An exposed strand edge offers a binder backbone hydrogen bonds, but the side chains around it must be accommodated too. On this HMA domain-containing protein from Euzebya, that meant fitting an antibody Fv against a surface where hydrophobic patches sat among arginines.

Target sequence: MDELELIVVGVDDRESLRRVSACIRDVEGVVTLLVDVRTGRVRMGGTASRDAVCRAIVEAGFRIEP

Starting Fv: VH: EVQLVESGGGLVQPGGSLRLSCAASGFSLSPYGIHWVRQAPGKGLEWVASISKSLKSKSYADSVKGRFTISADTSKNTAYLQMNSLRAEDTAVYYCARPISRDDVEFWFFGFFEYWGQGTLVTVSS VL: DIQMTQSPSSLSASVGDRVTITCRASQSISDLLAWYQQKPGKAPKLLIYSEGSQASGVPSRFSGSRSGTDFTLTISSLQPEDFATYYCQQGSISSPPWTFGQGTKVEIK

Backbone model:
Amino acid sequence: MDELELIVVGVDDRESLRRVSACIRDVEGVVTLLVDVRTGRVRMGGTASRDAVCRAIVEAGFRIEP
Amino acid sequence: EVQLVESGGGLVQPGGSLRLSCAASGFSLSPYGIHWVRQAPGKGLEWVASISKSLKSKSYADSVKGRFTISADTSKNTAYLQMNSLRAEDTAVYYCARPISRDDVEFWFFGFFEYWGQGTLVTVSS
Amino acid sequence: DIQMTQSPSSLSASVGDRVTITCRASQSISDLLAWYQQKPGKAPKLLIYSEGSQASGVPSRFSGSRSGTDFTLTISSLQPEDFATYYCQQGSISSPPWTFGQGTKVEIK
């Protein structure tokens, strides 16, 4: 499985952590997920496309650092 | 208080079947998932199977794939390990475990195991 | 699969000793390694995860460190309750299986 890493802006407390985690989990092909609120670092494993994950994150109201 | 209680272990002949249960309390299975880890007598730890937070995505060690099935029943807050075609090398204490959870880090379907049950012994011998 | 090579397989030590146990991953796992303590007849207990983060209630004498794919568990001053078997376990996000080292038994000298 491929590893994907993103930095997500706006993940700064337990509620936003849960919301961003839930939206990523719903993307087809995400198998493993780690989100660290201290850095906004999102690391995931599986077959999901970067574009699908990024779209889900943006649709949930978060920004992604380039 | 988070608790995990395994049951269903026992003596079974090679080729036989056995179903283990992992009753969870103090948390709901759905948002965490469950892992099974086994330990043969006098040996180390071996990850066996996992069911994800959604309780739909499942993974198995190669040594058990095709023979074991992990499942969950949310109404009973219980996970199961159905073990078919048992072999002598499946003899072990079987633990269920819940992944680590933190306020500042979310781990989903992830392999760091914070809570463990007491284990249930499965002996496969003729 | 990622193999975890743990050393030593056993060691003898006295109360108060500084003890180090090492674990090498067969490929990069970043900082994603956990250490467990197991006493006879008991389930494993998580001590350290993600290189050096302590699990809840773990005494400060337990610490973890990393150099590349080499990970070290250090007990700065061994206590009577620390005689146990210790396992490392890789938690690579790329995929299961999540594999364990073969264990290190820490015995009283």

H: and L: mark the antibody's heavy and light chains, each numbered sequentially, and residues without a prefix belong to the target. All structures here were modeled, so every effect on binding is a prediction rather than a measurement.

In the starting Fv, CDR-H3 ran along the strand edge, with backbone hydrogen bonds from H:Asp104 to Val37, H:Glu106 to Val35 and H:Trp108 to Leu33. Each design was built from and compared with the best so far, called the reference.

L:Ile93→Leu was predicted to strengthen binding greatly. Ile at this CDR-L3 position had touched Glu3, Thr32, Leu33, Leu34, Arg43 and Met44. Leu kept Glu3, Arg43, Met44 and a backbone hydrogen bond to Thr32, while H:Glu106 and H:Trp108 gained hydrogen bonds to Ser21. Moving the side chain's branch away from the backbone may have let the loops settle better, despite its smaller footprint. This became the reference.

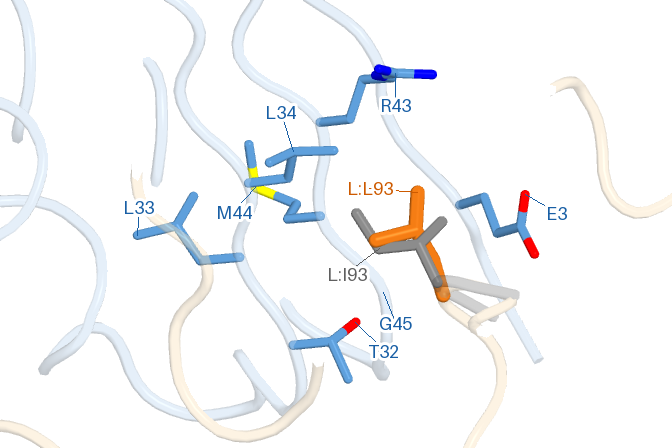
L:Ile93→Leu near Glu3, Thr32, Arg43 and Met44, with the old side chain gray, the new one orange and target residues blue. Here and below, any dashes link polar atoms that lie close in one sampled model; some don't hold up in repeat predictions, and the text doesn't count them.

With H:Leu55→Lys, predicted affinity fell sharply. Neither residue at this CDR-H2 position made steady contact with the target, although the Ser21 hydrogen bonds disappeared, as did contact between H:Phe109 and Arg25. Added positive charge may be unwelcome near an arginine-rich surface, but no direct contact explained the loss.

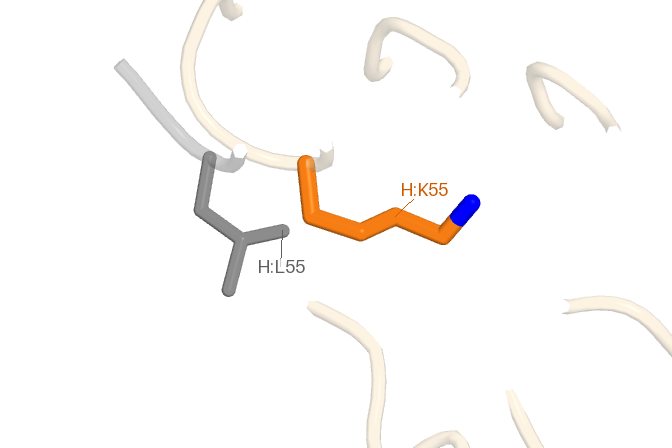
H:Leu55→Lys, with no target residue close enough to be drawn.

H:Arg102→Asp + H:Phe107→Ile came out far ahead in the prediction. In CDR-H3, position 102 only grazed Leu17 before and after, and Ile took over Phe's contact with Leu34. H:Asp104 now rested against Val37, and H:Trp108 reached Ile24 and Val30. The Ser21 hydrogen bonds vanished here too, so they were evidently dispensable. The charge reversal may have suited the nearby arginines, and the smaller Ile may have let the loop sit closer, but neither was tested alone. Both joined L:Leu93 in the new reference.

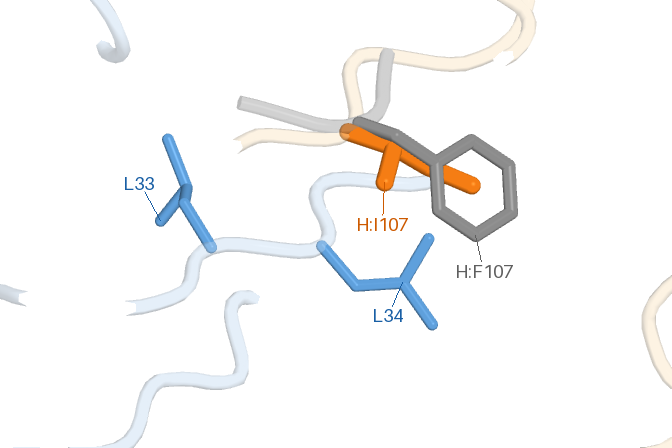
H:Phe107→Ile beside Leu33 and Leu34.

H:Val105→Ile was expected to reduce affinity substantially. Val had lightly brushed Leu17, Leu34, Val35 and Arg38, whereas Ile pressed against Leu34. Meanwhile, H:Asp104 lost its packing against Val37, and H:Trp108 lost Ile24 and Val30. The extra methyl group may have nudged the loop out of place.

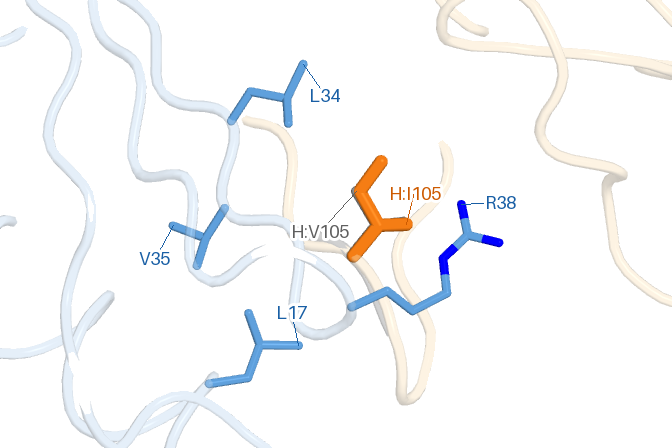
H:Val105→Ile among Leu17, Leu34, Val35 and Arg38.

For H:Val105→Ile + H:Trp108→Leu, the predicted effect was strongly negative. Ile again leaned on Leu34. Trp had spanned Ser21, Ile24, Arg25, Val30 and Leu33, between helix and strand, but Leu reached only Arg25 and Leu33. Its backbone hydrogen bond survived, while neighboring H:Phe109 lost Thr32.

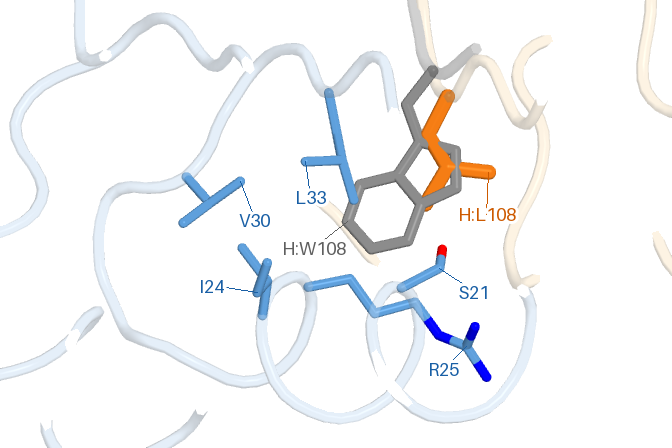
H:Trp108→Leu near Ser21, Ile24, Arg25, Val30 and Leu33.

H:Trp108→Leu alone also finished far behind in the prediction. The backbone still paired with Leu33, but contacts with Ser21, Ile24 and Val30 were gone, with no other contact changes. This suggested that the site needed the breadth of the indole ring as well as its hydrophobicity.

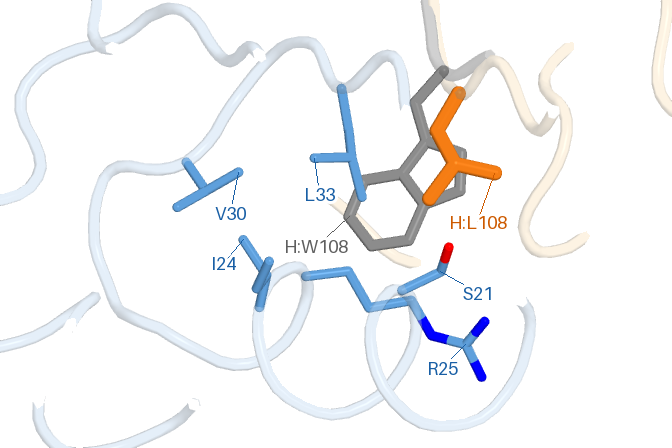
H:Trp108→Leu with Ser21, Ile24, Arg25, Val30 and Leu33.

Predicted affinity dropped steeply with H:Asp104→Gly. Gly preserved the backbone hydrogen bond to Val37 but gave up Asp's packing against Val37 and Arg38. H:Trp108 lost Val30, whose backbone instead hydrogen-bonded to H:Lys53. Removing the side chain probably cost both surface contact and loop rigidity.

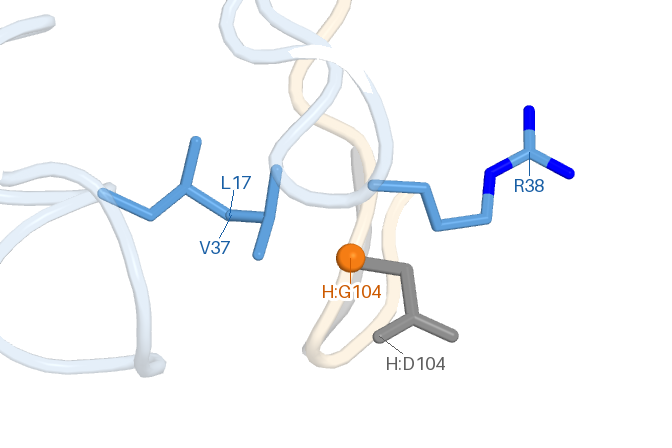
H:Asp104→Gly near Leu17, Val37 and Arg38.

H:Phe110→Tyr was predicted to weaken binding considerably. Phe, in CDR-H3, had covered Thr32 and Leu34, but Tyr kept only Leu34. Farther along the loop, H:Asp103 lost its salt bridge to Arg14, despite a new backbone hydrogen bond from H:Asp102 to that arginine. Accommodating the polar hydroxyl may have shifted the loop.

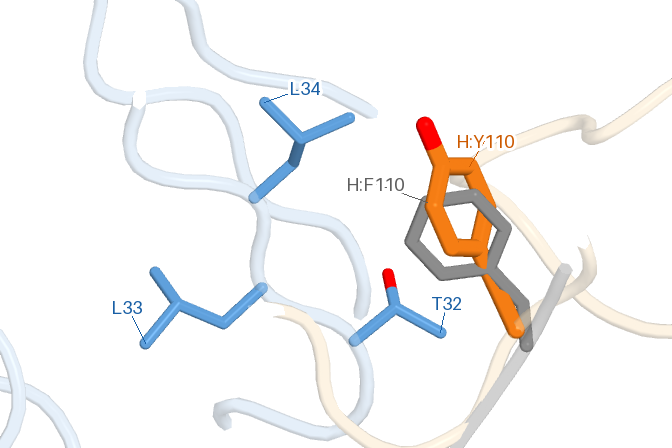
H:Phe110→Tyr beside Thr32, Leu33 and Leu34.

H:Leu55→Lys + H:Asp104→Gly had a large negative predicted effect. In the reference, H:Leu55 now lay against Val31, and H:Asp104 against Val37 and Arg38. The mutant could not be placed reliably on the target, leaving its contacts unknown, although each mutation had already fared poorly alone.

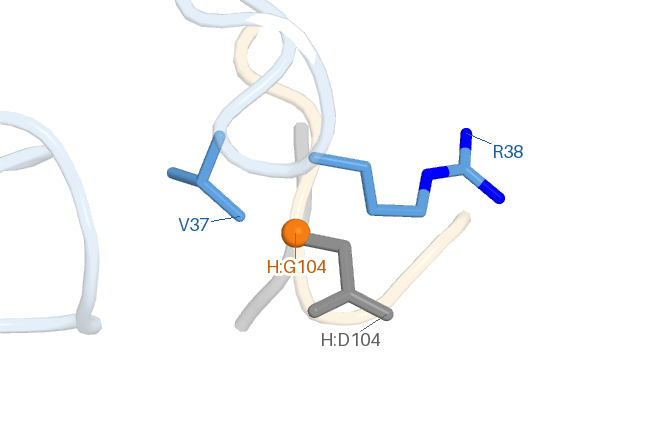
H:Asp104→Gly near Val37 and Arg38.

H:Asp103→Gln came out behind in the prediction, by a more moderate margin. Gln still touched the helix residue Arg14, but its neutral amide could not form Asp's salt bridge, which was the likely cost.

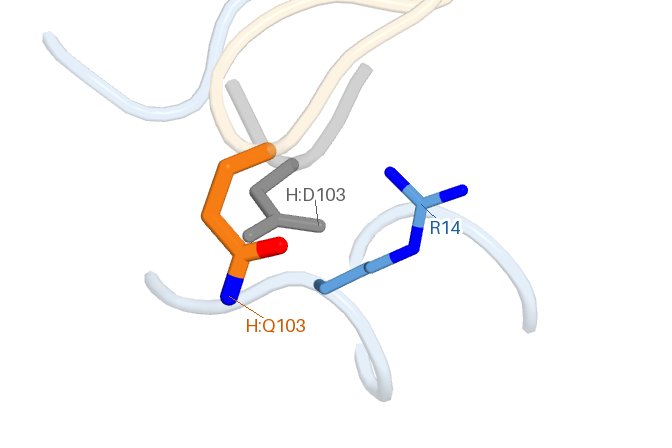
H:Asp103→Gln beside Arg14.

H:Asp103→Glu + H:Phe110→Val was expected to reduce affinity greatly. Glu lost the salt bridge and merely skimmed Asp13, Arg14, Leu17 and Val37. The small Val retained Thr32 but not Leu34, which H:Phe112 touched instead, and H:Trp108 lost Ile24. Both the ionic and the hydrophobic fit seemed to have suffered.

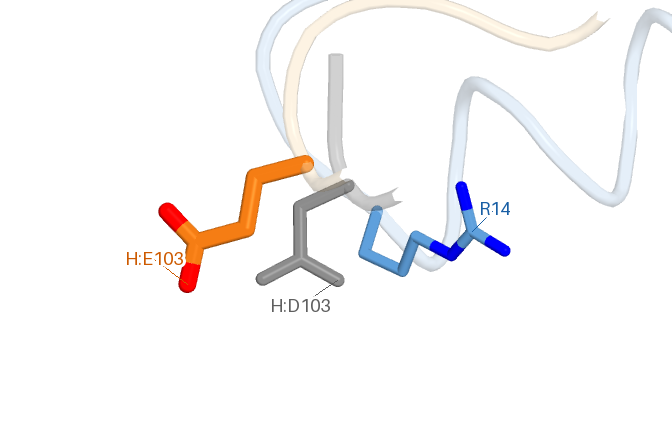
H:Asp103→Glu near Arg14.

With L:Ser94→His, predicted affinity fell a long way. Both residues at this CDR-L3 position touched and hydrogen-bonded to Glu3, so local contacts did not explain the result. H:Asp104 lost its packing against Val37 and H:Trp108 lost Ile24, hinting that the bulkier ring altered how the Fv sat.

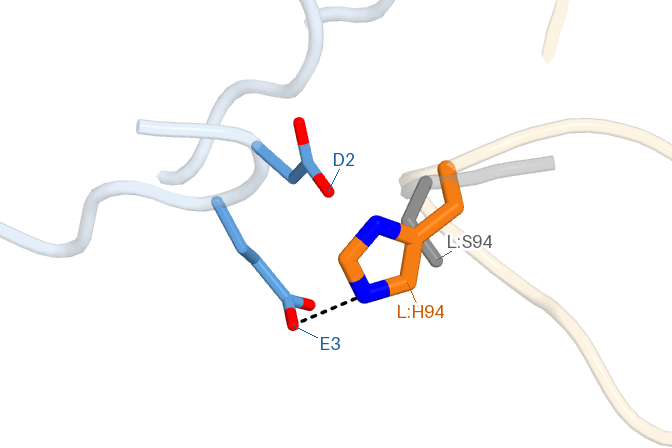
L:Ser94→His beside Asp2 and Glu3.

H:Leu55→Lys + H:Phe109→Leu landed far behind in the prediction. H:Leu55 and the CDR-H3 residue H:Phe109 had shared Val31, with Phe also covering Thr32. Adding charge and removing a ring may have spoiled this patch, but modeling gave no dependable arrangement for the complex, and the effect of Leu at 109 was not isolated.

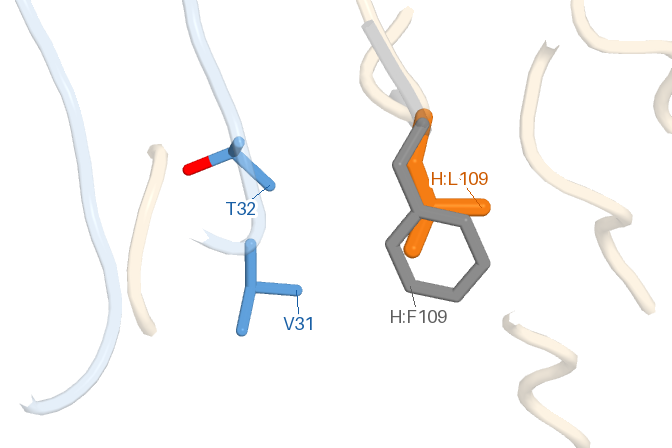
H:Phe109→Leu near Val31 and Thr32.

H:Asp103→Glu alone was predicted to weaken binding, though less than when paired with H:Phe110→Val. Again the salt bridge gave way to glancing contacts, and H:Trp108 lost Ile24. Since Glu kept the charge, its extra methylene probably misplaced the carboxylate. The larger loss for the pair pointed to an additional cost from Val at 110.

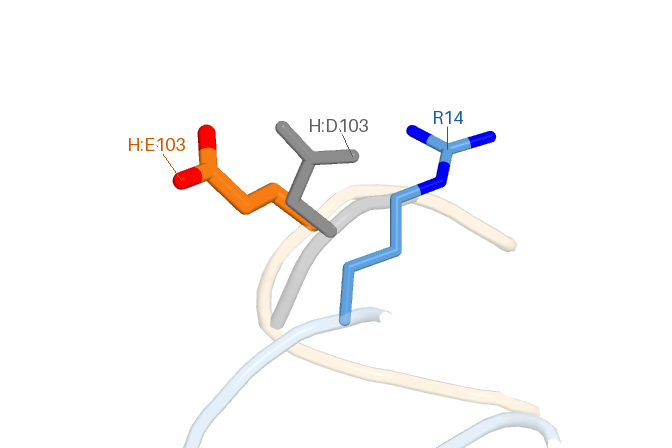
H:Asp103→Glu next to Arg14.

The predicted effect of H:Asp104→Gly + H:Val105→Ile was heavily negative. Gly kept its backbone bond to Val37 but lost the packing against Val37 and Arg38, while Ile met Leu34 and H:Lys53 hydrogen-bonded to Val30's backbone. Any flexibility from Gly apparently failed to compensate for the larger neighbor.

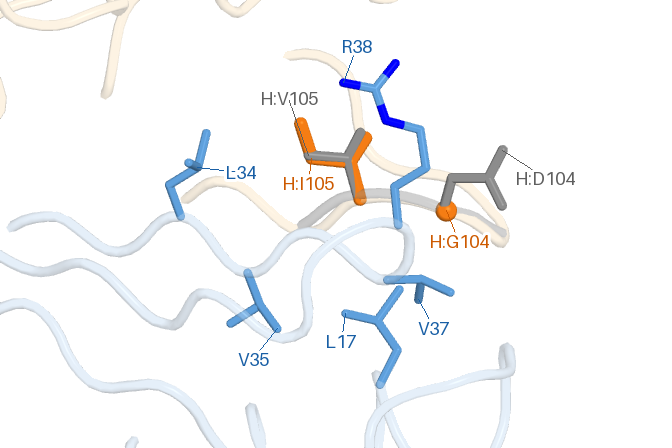
H:Asp104→Gly + H:Val105→Ile among Leu17, Leu34, Val35, Val37 and Arg38.

The best design overall carried L:Ile93→Leu + H:Arg102→Asp + H:Phe107→Ile. It came out far ahead of the starting Fv in the prediction, with a confidently modeled interface.

Final Fv: VH: EVQLVESGGGLVQPGGSLRLSCAASGFSLSPYGIHWVRQAPGKGLEWVASISKSLKSKSYADSVKGRFTISADTSKNTAYLQMNSLRAEDTAVYYCARPISDDDVEIWFFGFFEYWGQGTLVTVSS VL: DIQMTQSPSSLSASVGDRVTITCRASQSISDLLAWYQQKPGKAPKLLIYSEGSQASGVPSRFSGSRSGTDFTLTISSLQPEDFATYYCQQGSLSSPPWTFGQGTKVEIK

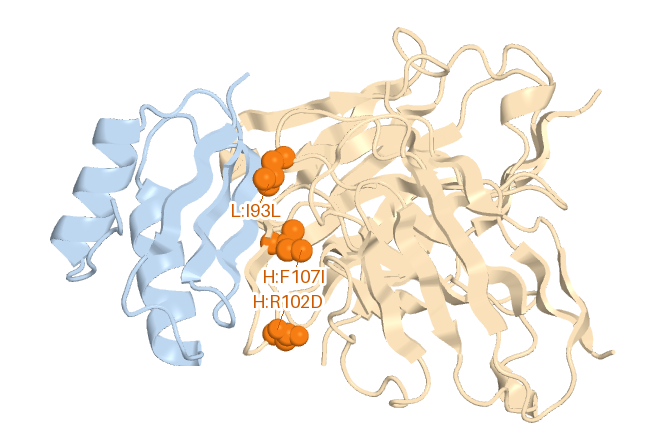
The final complex, with the target pale blue, the binder pale orange and side chains that differ from the start as orange spheres.

For this target, the predictions favored a CDR-H3 whose backbone paired with Leu33, Val35 and Val37, supported by closely fitted side chains. That meant a broad Trp at H:108 between helix and strand, Phe at H:110 over Thr32 and Leu34, and a compact Val at H:105. Short acidic residues suited the arginine-bearing end of the site, with H:Asp103 bridging to Arg14 and H:Asp104 lying against Val37 and Arg38. H:Asp102 and H:Ile107 were favored as a pair.

Around that core, the preferred model placed hydrophobic H:Leu55 and H:Phe109 on Val31, L:Leu93 against Arg43 and Met44, and a small L:Ser94 at Glu3. L:Asp31, which was never varied, formed salt bridges with Arg41 and Arg43.

The predictions argued against Lys at H:55, lengthening or neutralizing H:Asp103, Gly at H:104, shrinking H:Trp108, Tyr or Val at H:110, and extra bulk at H:105 or L:94.